# Designing a minibinder against a halobacterial PqqD family protein

This site on a PqqD family protein from Halobacteria poses a mixed chemical problem. Its strands expose aromatic and aliphatic side chains beside backbone groups that need hydrogen-bond partners, with acidic residues close by. A binder that displaces water here must accommodate both polar and nonpolar groups.

Target sequence: MGNGDELPGTAVIVATDDQLATTVDDETVLLQTDTGTYYGFNEVAARVWDVVQEATTVTEVVETIRAEYDVDASQCRRDVESILHEMEAADLVRIDLEPATAD

Starting minibinder, 76 residues: SEERKEKFLKLIEILKAHKKYLIKHGEYENAKLVQEYIDKLEKQKDYRVDLDELYEFKEKVAPDGLIFMKRRKKNN

Modelled complex:
């Protein structure tokens, strides 16, 4: 587990296919259908989840969150990376550190 | 609104998917609890969901789930 908090900005993030999600009072409620597990996302994590529904680079996720929230750039990057690592650990996203060049 | 209705109906779809998972894995008592919650929600004509009630229900039928509590407030 030694790679925890640092992702290259070119890493590509995409949601896996095994979830259903909706929003209640600005929080996302998600069921992972493979495991029968519910997850709840607060406002920022819910926004990250929305962004990664299409293949997106770490840089693009961070820039999107910074555009929408008044947050320091390095803190935003760390928060986004932490969220993405938790999502990967739960099998909610895939992280491709060396993405193919195909569109 | 149409947006609130869409989100409400999506929650119903989620609960039905969870019931299907529970039945597939032999968790029939929890599946019954899920159906009871679905029935309660479907009686509501205003398409509103009480988040505290939803989380209480979730703790009954799926206590192992995680909540990502990452909230970006201005912390000084």
């Amino acid at each position: 587990m030694g790679n925890g908090d640092e992702l290259p900005g070119t890493a590509v993030i995409v949601a896996t296919d095994d979830q259903l999600a909706t929003t209640v009072d600005d929080e996302t409620v998600l069921l992972q259908t493979d495991t029968g597990t519910y997850y709840g996302f607060n406002e920022v994590a819910a926004r990250v989840w929305d962004v990664v529904q299409e293949a997106t680079t770490v840089t693009e996720v961070v820039e999107t969150i910074r555009a929408e929230y008044d947050v320091d750039a390095s803190q935003c990057r760390r928060d986004v990376e932490s969220i993405l690592h938790e999502m990967e650990a739960a099998d909610l996203v895939r992280i491709d550190l060396e993405p193919a060049t195909a569109d | 609104s149409e947006e609130r209705k869409e989100k409400f109906l999506k929650l119903i779809e989620i609960l039905k998917a969870h019931k299907k998972y529970l039945i597939k894995h032999g968790e029939y008592e929890n599946a019954k609890l899920v159906q009871e919650y679905i029935d309660k929600l479907e009686k509501q004509k205003d398409y509103r969901v009480d988040l505290d009630e939803l989380y209480e229900f979730k703790e009954k039928v799926a206590p192992d789930g995680l909540i990502f509590m990452k909230r970006r407030k201005k912390n000084n």

All structures here are computed, and the effect of each substitution is inferred from those predictions rather than measured.

At the start, the binder's first and third helices lie against the target's strands, a short binder strand pairs with target Tyr38 and Gly40, and the tail reaches target Asp70. Every substitution is made in the binder, on the best sequence so far, called the working design. Only a predicted improvement replaces it.

## The helical face and the paired strand

Design 1 changes lysine 7 to asparagine and valine 49 to phenylalanine, and predicted affinity is about the same. Asn7 keeps the backbone hydrogen bond to target Thr22 and adds a bond to the backbone of target Thr23. Phe49, though larger than valine, still meets only target Val24.

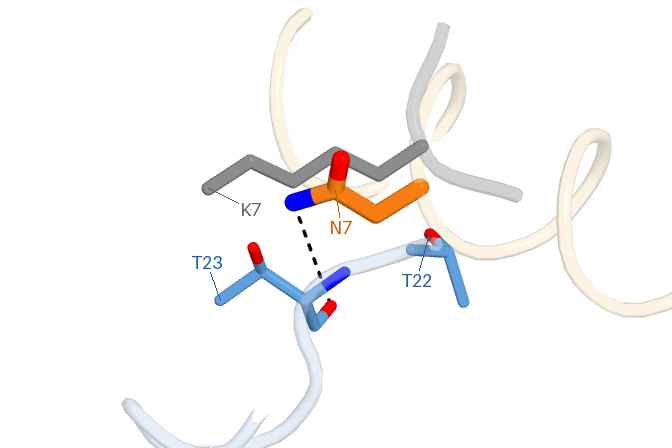
Lysine 7 to asparagine beside target Thr22 and Thr23, with the old side chain gray, the new one orange and target residues blue. Here and below, any dashes link polar atoms that lie close in one sampled model; the discussion ignores those that don't recur across predictions.

Design 2, lysine 58 to isoleucine, is expected to be a stronger binder and becomes the working design. Both side chains rest against target Tyr38, but isoleucine may suit the ring better because it covers it without bringing a charge. Binder Ile67 also gains backbone hydrogen bonds with target Tyr38 and Gly40, while binder Phe68 leaves target Tyr39 and Glu86, so rearrangement of the strand may contribute.

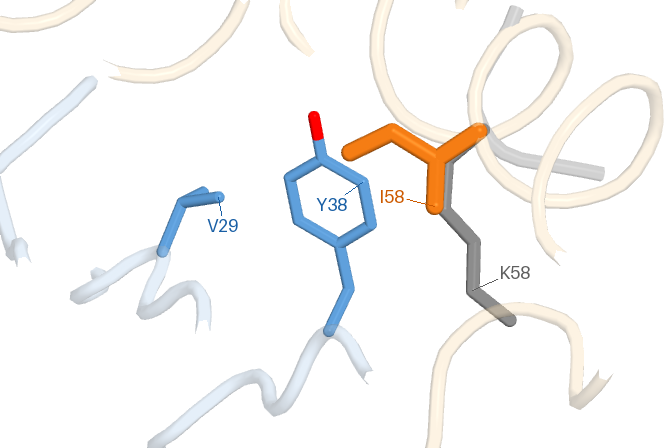
Lysine 58 to isoleucine, with target Val29 and Tyr38.

Changing leucine 66 to methionine in design 3 leaves the prediction level. Methionine preserves the contacts with target Tyr38 and Tyr39 and also reaches target Val29, to no evident benefit.

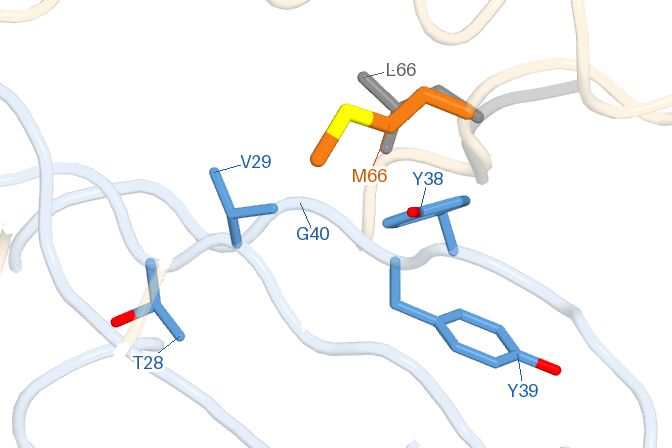
Leucine 66 to methionine, near target Val29, Tyr38 and Tyr39.

Design 4, alanine 62 to histidine, is predicted to bind about equally well. Contact with target Tyr38 gives way to a hydrogen bond with the backbone of target Gly36, possibly an even trade.

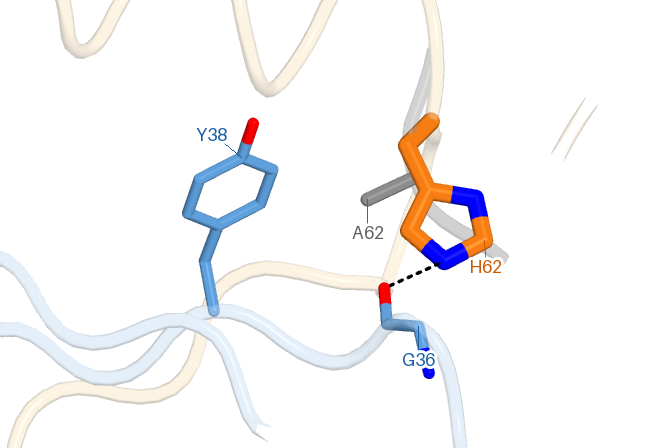
Alanine 62 to histidine, with target Gly36 and Tyr38.

Design 5 changes histidine 18 to methionine and comes out behind in the prediction. His18 sits among target Leu31, Gly36 and Tyr38 and hydrogen-bonds to the tyrosine. Met18 retains only the tyrosine, now bonding through its own backbone. A compact polar ring seems to fit here better than a flexible nonpolar chain.

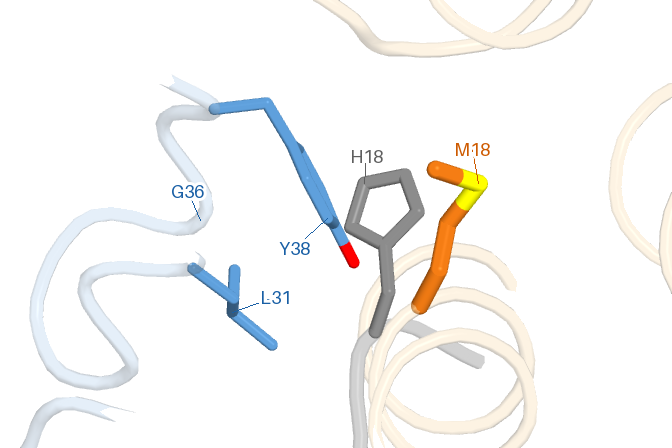
Histidine 18 to methionine, among target Leu31, Gly36 and Tyr38.

Design 6 combines phenylalanine 68 to leucine with methionine 69 to arginine, and predicted affinity holds steady. Met69 had covered target Tyr39, Phe41, Glu86 and Met87, whereas Arg69 keeps only the glutamate, forming a salt bridge. Leu68 now covers both aromatic residues and takes over the backbone bond to target Gly40, which may compensate.

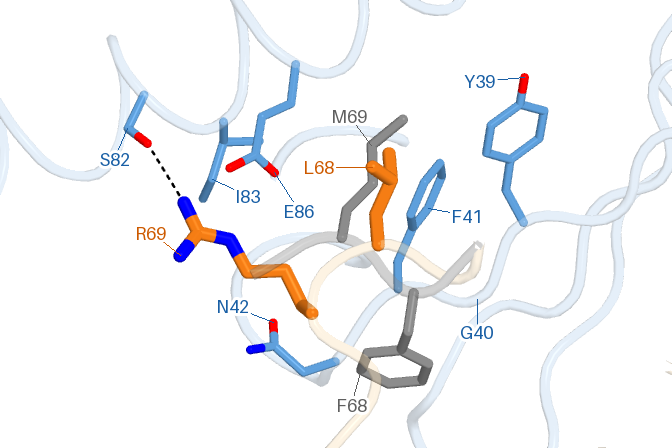
Phenylalanine 68 to leucine and methionine 69 to arginine, near target Tyr39, Phe41 and Glu86.

## The helices along the target's strands

With lysine 10 to phenylalanine, design 7 comes out even in the prediction. The ring extends the contact from target Thr22 to Leu20 and Ala21, so touching more surface is not enough in itself.

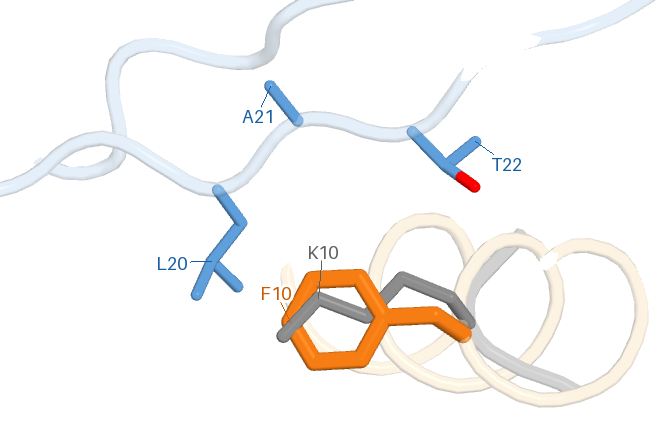
Lysine 10 to phenylalanine, beside target Leu20, Ala21 and Thr22.

Design 8 changes alanine 17 to valine and asparagine 75 to isoleucine. The modelled interface improves, and both are carried forward. Alanine only grazed target Leu20, Leu31 and Thr33, whereas valine settles against them, plausibly filling a gap. Binder position 75 has no steady contact before or after, making valine the likelier cause, although neither substitution is tested alone.

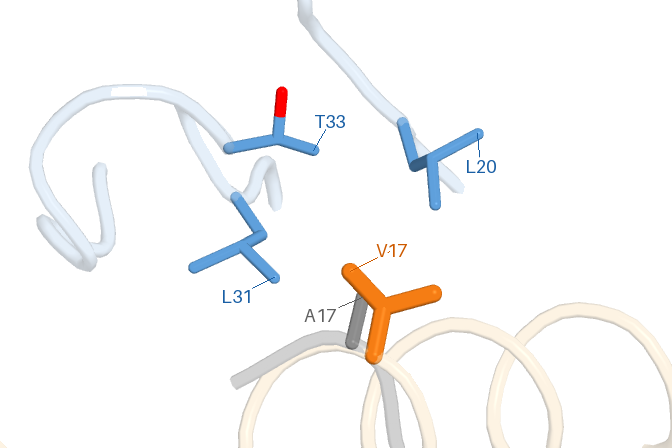
Alanine 17 to valine, with target Leu20, Leu31 and Thr33.

Design 9, leucine 51 to tyrosine with leucine 66 to aspartate, is predicted to bind worse. Tyr51 stays against target Val24 and Glu27, adds hydrogen bonds to their backbones and reaches target Val29. Asp66 largely loses leucine's contact with target Tyr38 and Tyr39. A carboxylate may be costly beside the rings of this acidic target, but the substitutions' effects cannot be separated.

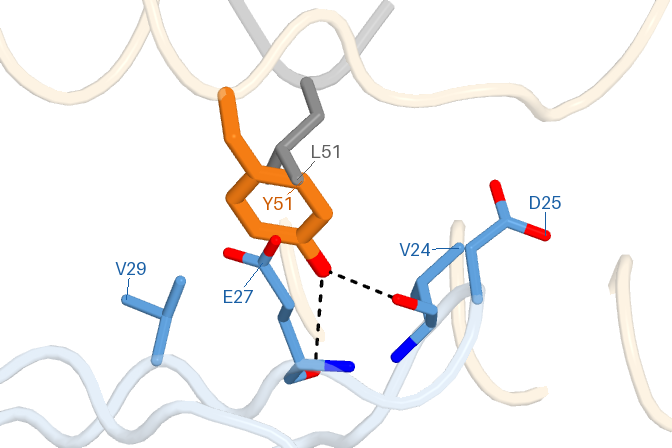
Leucine 51 to tyrosine, near target Val24, Glu27 and Val29.

Design 10 makes the lysine 7 to asparagine substitution alone, and predicted affinity is essentially unchanged. The added hydrogen bond to the backbone of target Thr23 reappears, perhaps merely replacing one to water.

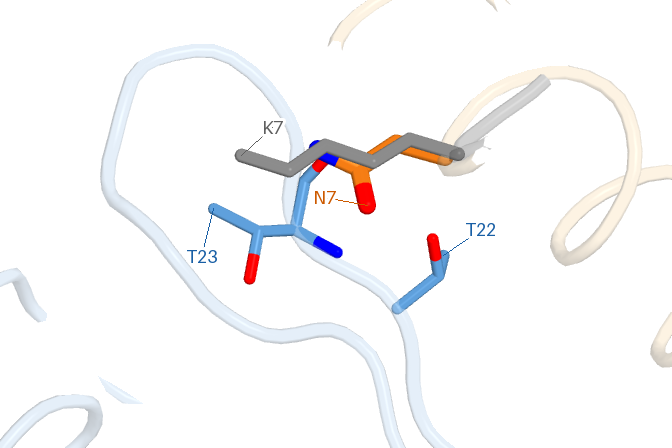
Lysine 7 to asparagine, with target Thr22 and Thr23.

## The binder's strand and tail

In design 11, lysine 73 to asparagine, the modelled interface neither improves nor deteriorates. Lysine had no consistent partner, and asparagine only brushes target Asp79.

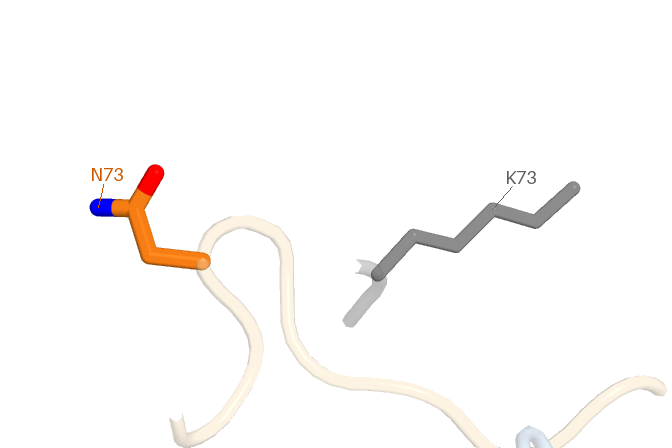
Lysine 73 to asparagine, with the old binder laid onto the new pose and no target residue near enough to draw.

Design 12, phenylalanine 68 to tyrosine, is expected to be a comparable binder. The ring remains against target Gly40, Phe41 and Asn42 and gains a hydrogen bond to target Glu27, which may only repay the cost of removing water from these groups.

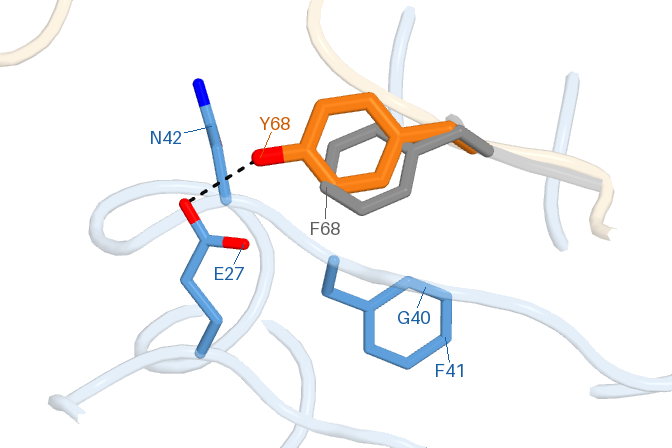
Phenylalanine 68 to tyrosine, with target Glu27, Gly40, Phe41 and Asn42.

Design 13 changes methionine 69 to glycine and arginine 72 to valine, and predicted affinity is lower. Glycine has no side chain to cover target Tyr39, Phe41 and Met87, and binder Ile67 loses its backbone pairing with target Tyr38 and Gly40. Binder position 72 makes only glancing contact either way. Losing methionine's bulk and loosening the chain is the likelier explanation, though valine may contribute.

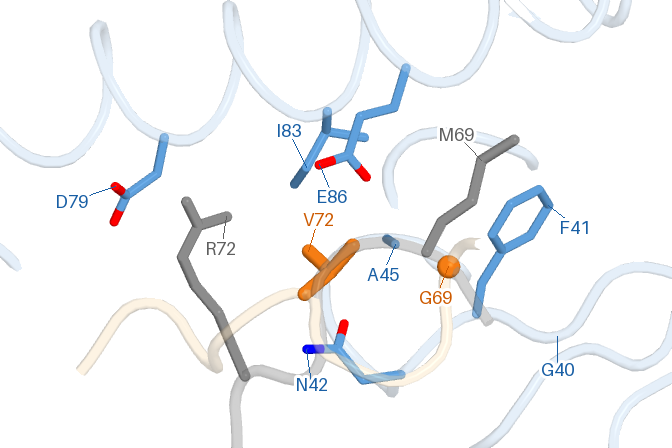
Methionine 69 to glycine and arginine 72 to valine, near target Gly40, Phe41, Asn42, Ala45 and Glu86.

Design 14, aspartate 64 to leucine, comes out ahead in the prediction and becomes the working design. Aspartate's hydrogen bond to target Thr37 gives way to nonpolar contact with target Tyr38 and Tyr39. The pose also shifts: binder Ile67 now occupies the patch around target Phe41 that binder Met69 held, and binder Leu54 and Tyr55 reach target Val29. The gain could reflect covering the rings, removing a negative charge or this wider rearrangement.

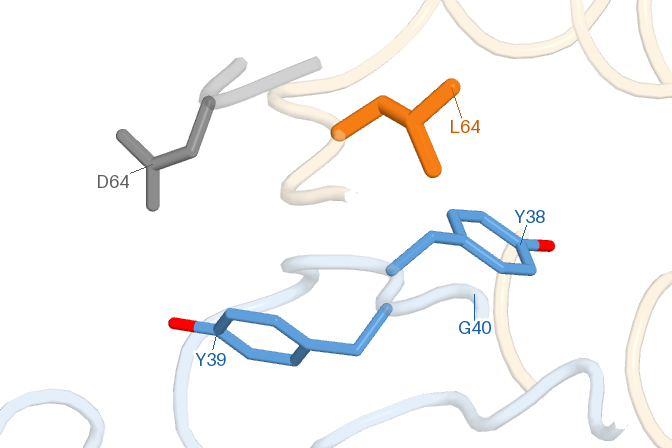
Aspartate 64 to leucine near target Tyr38, Tyr39 and Gly40, with the old binder laid onto the new pose.

Changing leucine 66 to lysine in design 15 makes little difference to predicted affinity. In the shifted pose, leucine touches only target Gly40, so there is probably little to lose. Lysine merely skims that residue and target Glu86, without forming a salt bridge.

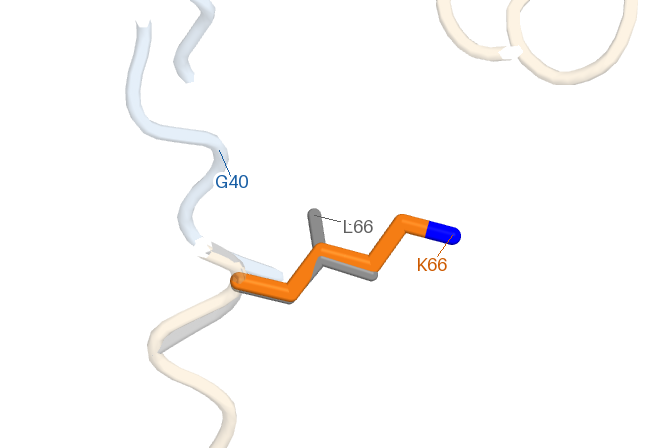
Leucine 66 to lysine, beside target Gly40.

Design 16, isoleucine 75 to leucine, is predicted to bind much as before. Binder position 75 now lies along target Glu68, Tyr69 and Asp70. Both isomers make these contacts and the same backbone hydrogen bond to target Glu68, suggesting that branching matters little here.

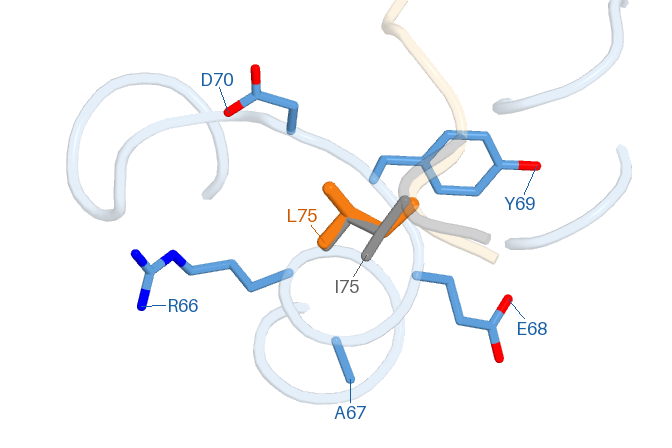
Isoleucine 75 to leucine, along target Glu68, Tyr69 and Asp70.

## Around target Tyr38 and Phe41

Design 17 changes histidine 18 to leucine and tyrosine 21 to histidine, and is expected to be a far weaker binder. Leu18 still touches target Tyr38 but loses the hydrogen bond to it and the contact with target Leu31. His21 keeps target Gly36 but loses tyrosine's bond to the backbone of target Thr35. The losses at binder position 18 echo design 5, although each substitution's share is unknown.

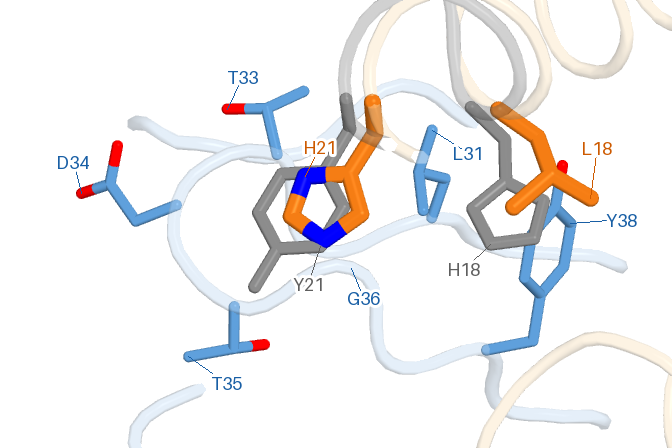
Histidine 18 to leucine and tyrosine 21 to histidine, near target Leu31, Thr35, Gly36 and Tyr38.

With isoleucine 67 to arginine in design 18, the modelled interface deteriorates. Isoleucine nestles among target Tyr39, Phe41, Ile83, Glu86 and Met87 while its backbone pairs with target Gly40. Arginine retains only a faint contact with that glycine. Its long, charged side chain probably fits this largely nonpolar pocket poorly, despite the nearby glutamate.

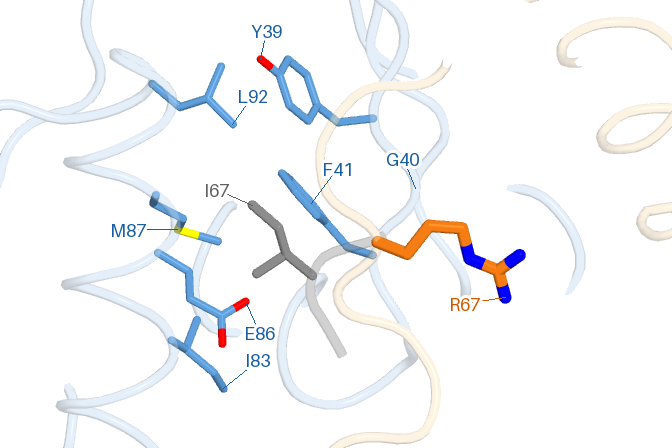
Isoleucine 67 to arginine, with target Tyr39, Phe41, Ile83, Glu86 and Met87.

## The whole interface

Design 14 is the best overall and is predicted to bind far better than the starting sequence. It carries alanine 17 to valine, lysine 58 to isoleucine, aspartate 64 to leucine and asparagine 75 to isoleucine.

Final sequence: SEERKEKFLKLIEILKVHKKYLIKHGEYENAKLVQEYIDKLEKQKDYRVDLDELYEFIEKVAPLGLIFMKRRKKIN

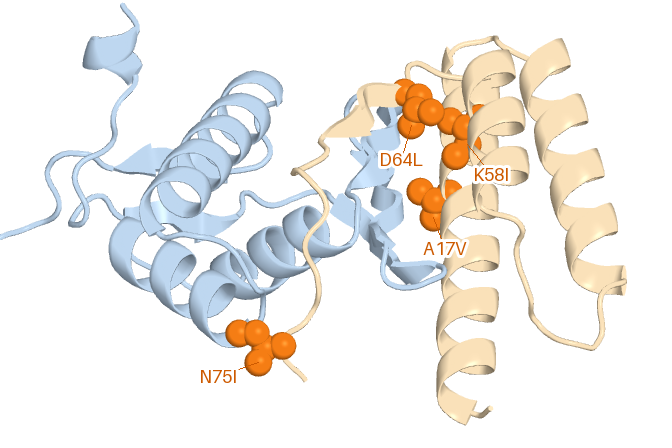
The final complex, with the target pale blue, the binder pale orange and side chains that differ from the start as orange spheres.

The predictions favor nonpolar cover for the target's aromatic strand: binder Ile58 against target Tyr38, binder Leu64 against target Tyr38 and Tyr39, and binder Ile67 in the pocket around target Phe41, alongside backbone pairing with target Tyr38 and Gly40. On the binder's first helix, they favor a hydrogen-bonding histidine at 18, and probably valine at 17 and tyrosine at 21.

They argue against nonpolar replacements for binder His18 and against arginine at binder position 67. Less certainly, they disfavor glycine at whichever position fills the pocket, and aspartate facing the target's tyrosines. Extra peripheral contacts, such as those from binder positions 7, 10 and 68, bring no predicted gain. Despite the target's acidity, the modelled preference is for well-fitted nonpolar side chains around preserved hydrogen bonds.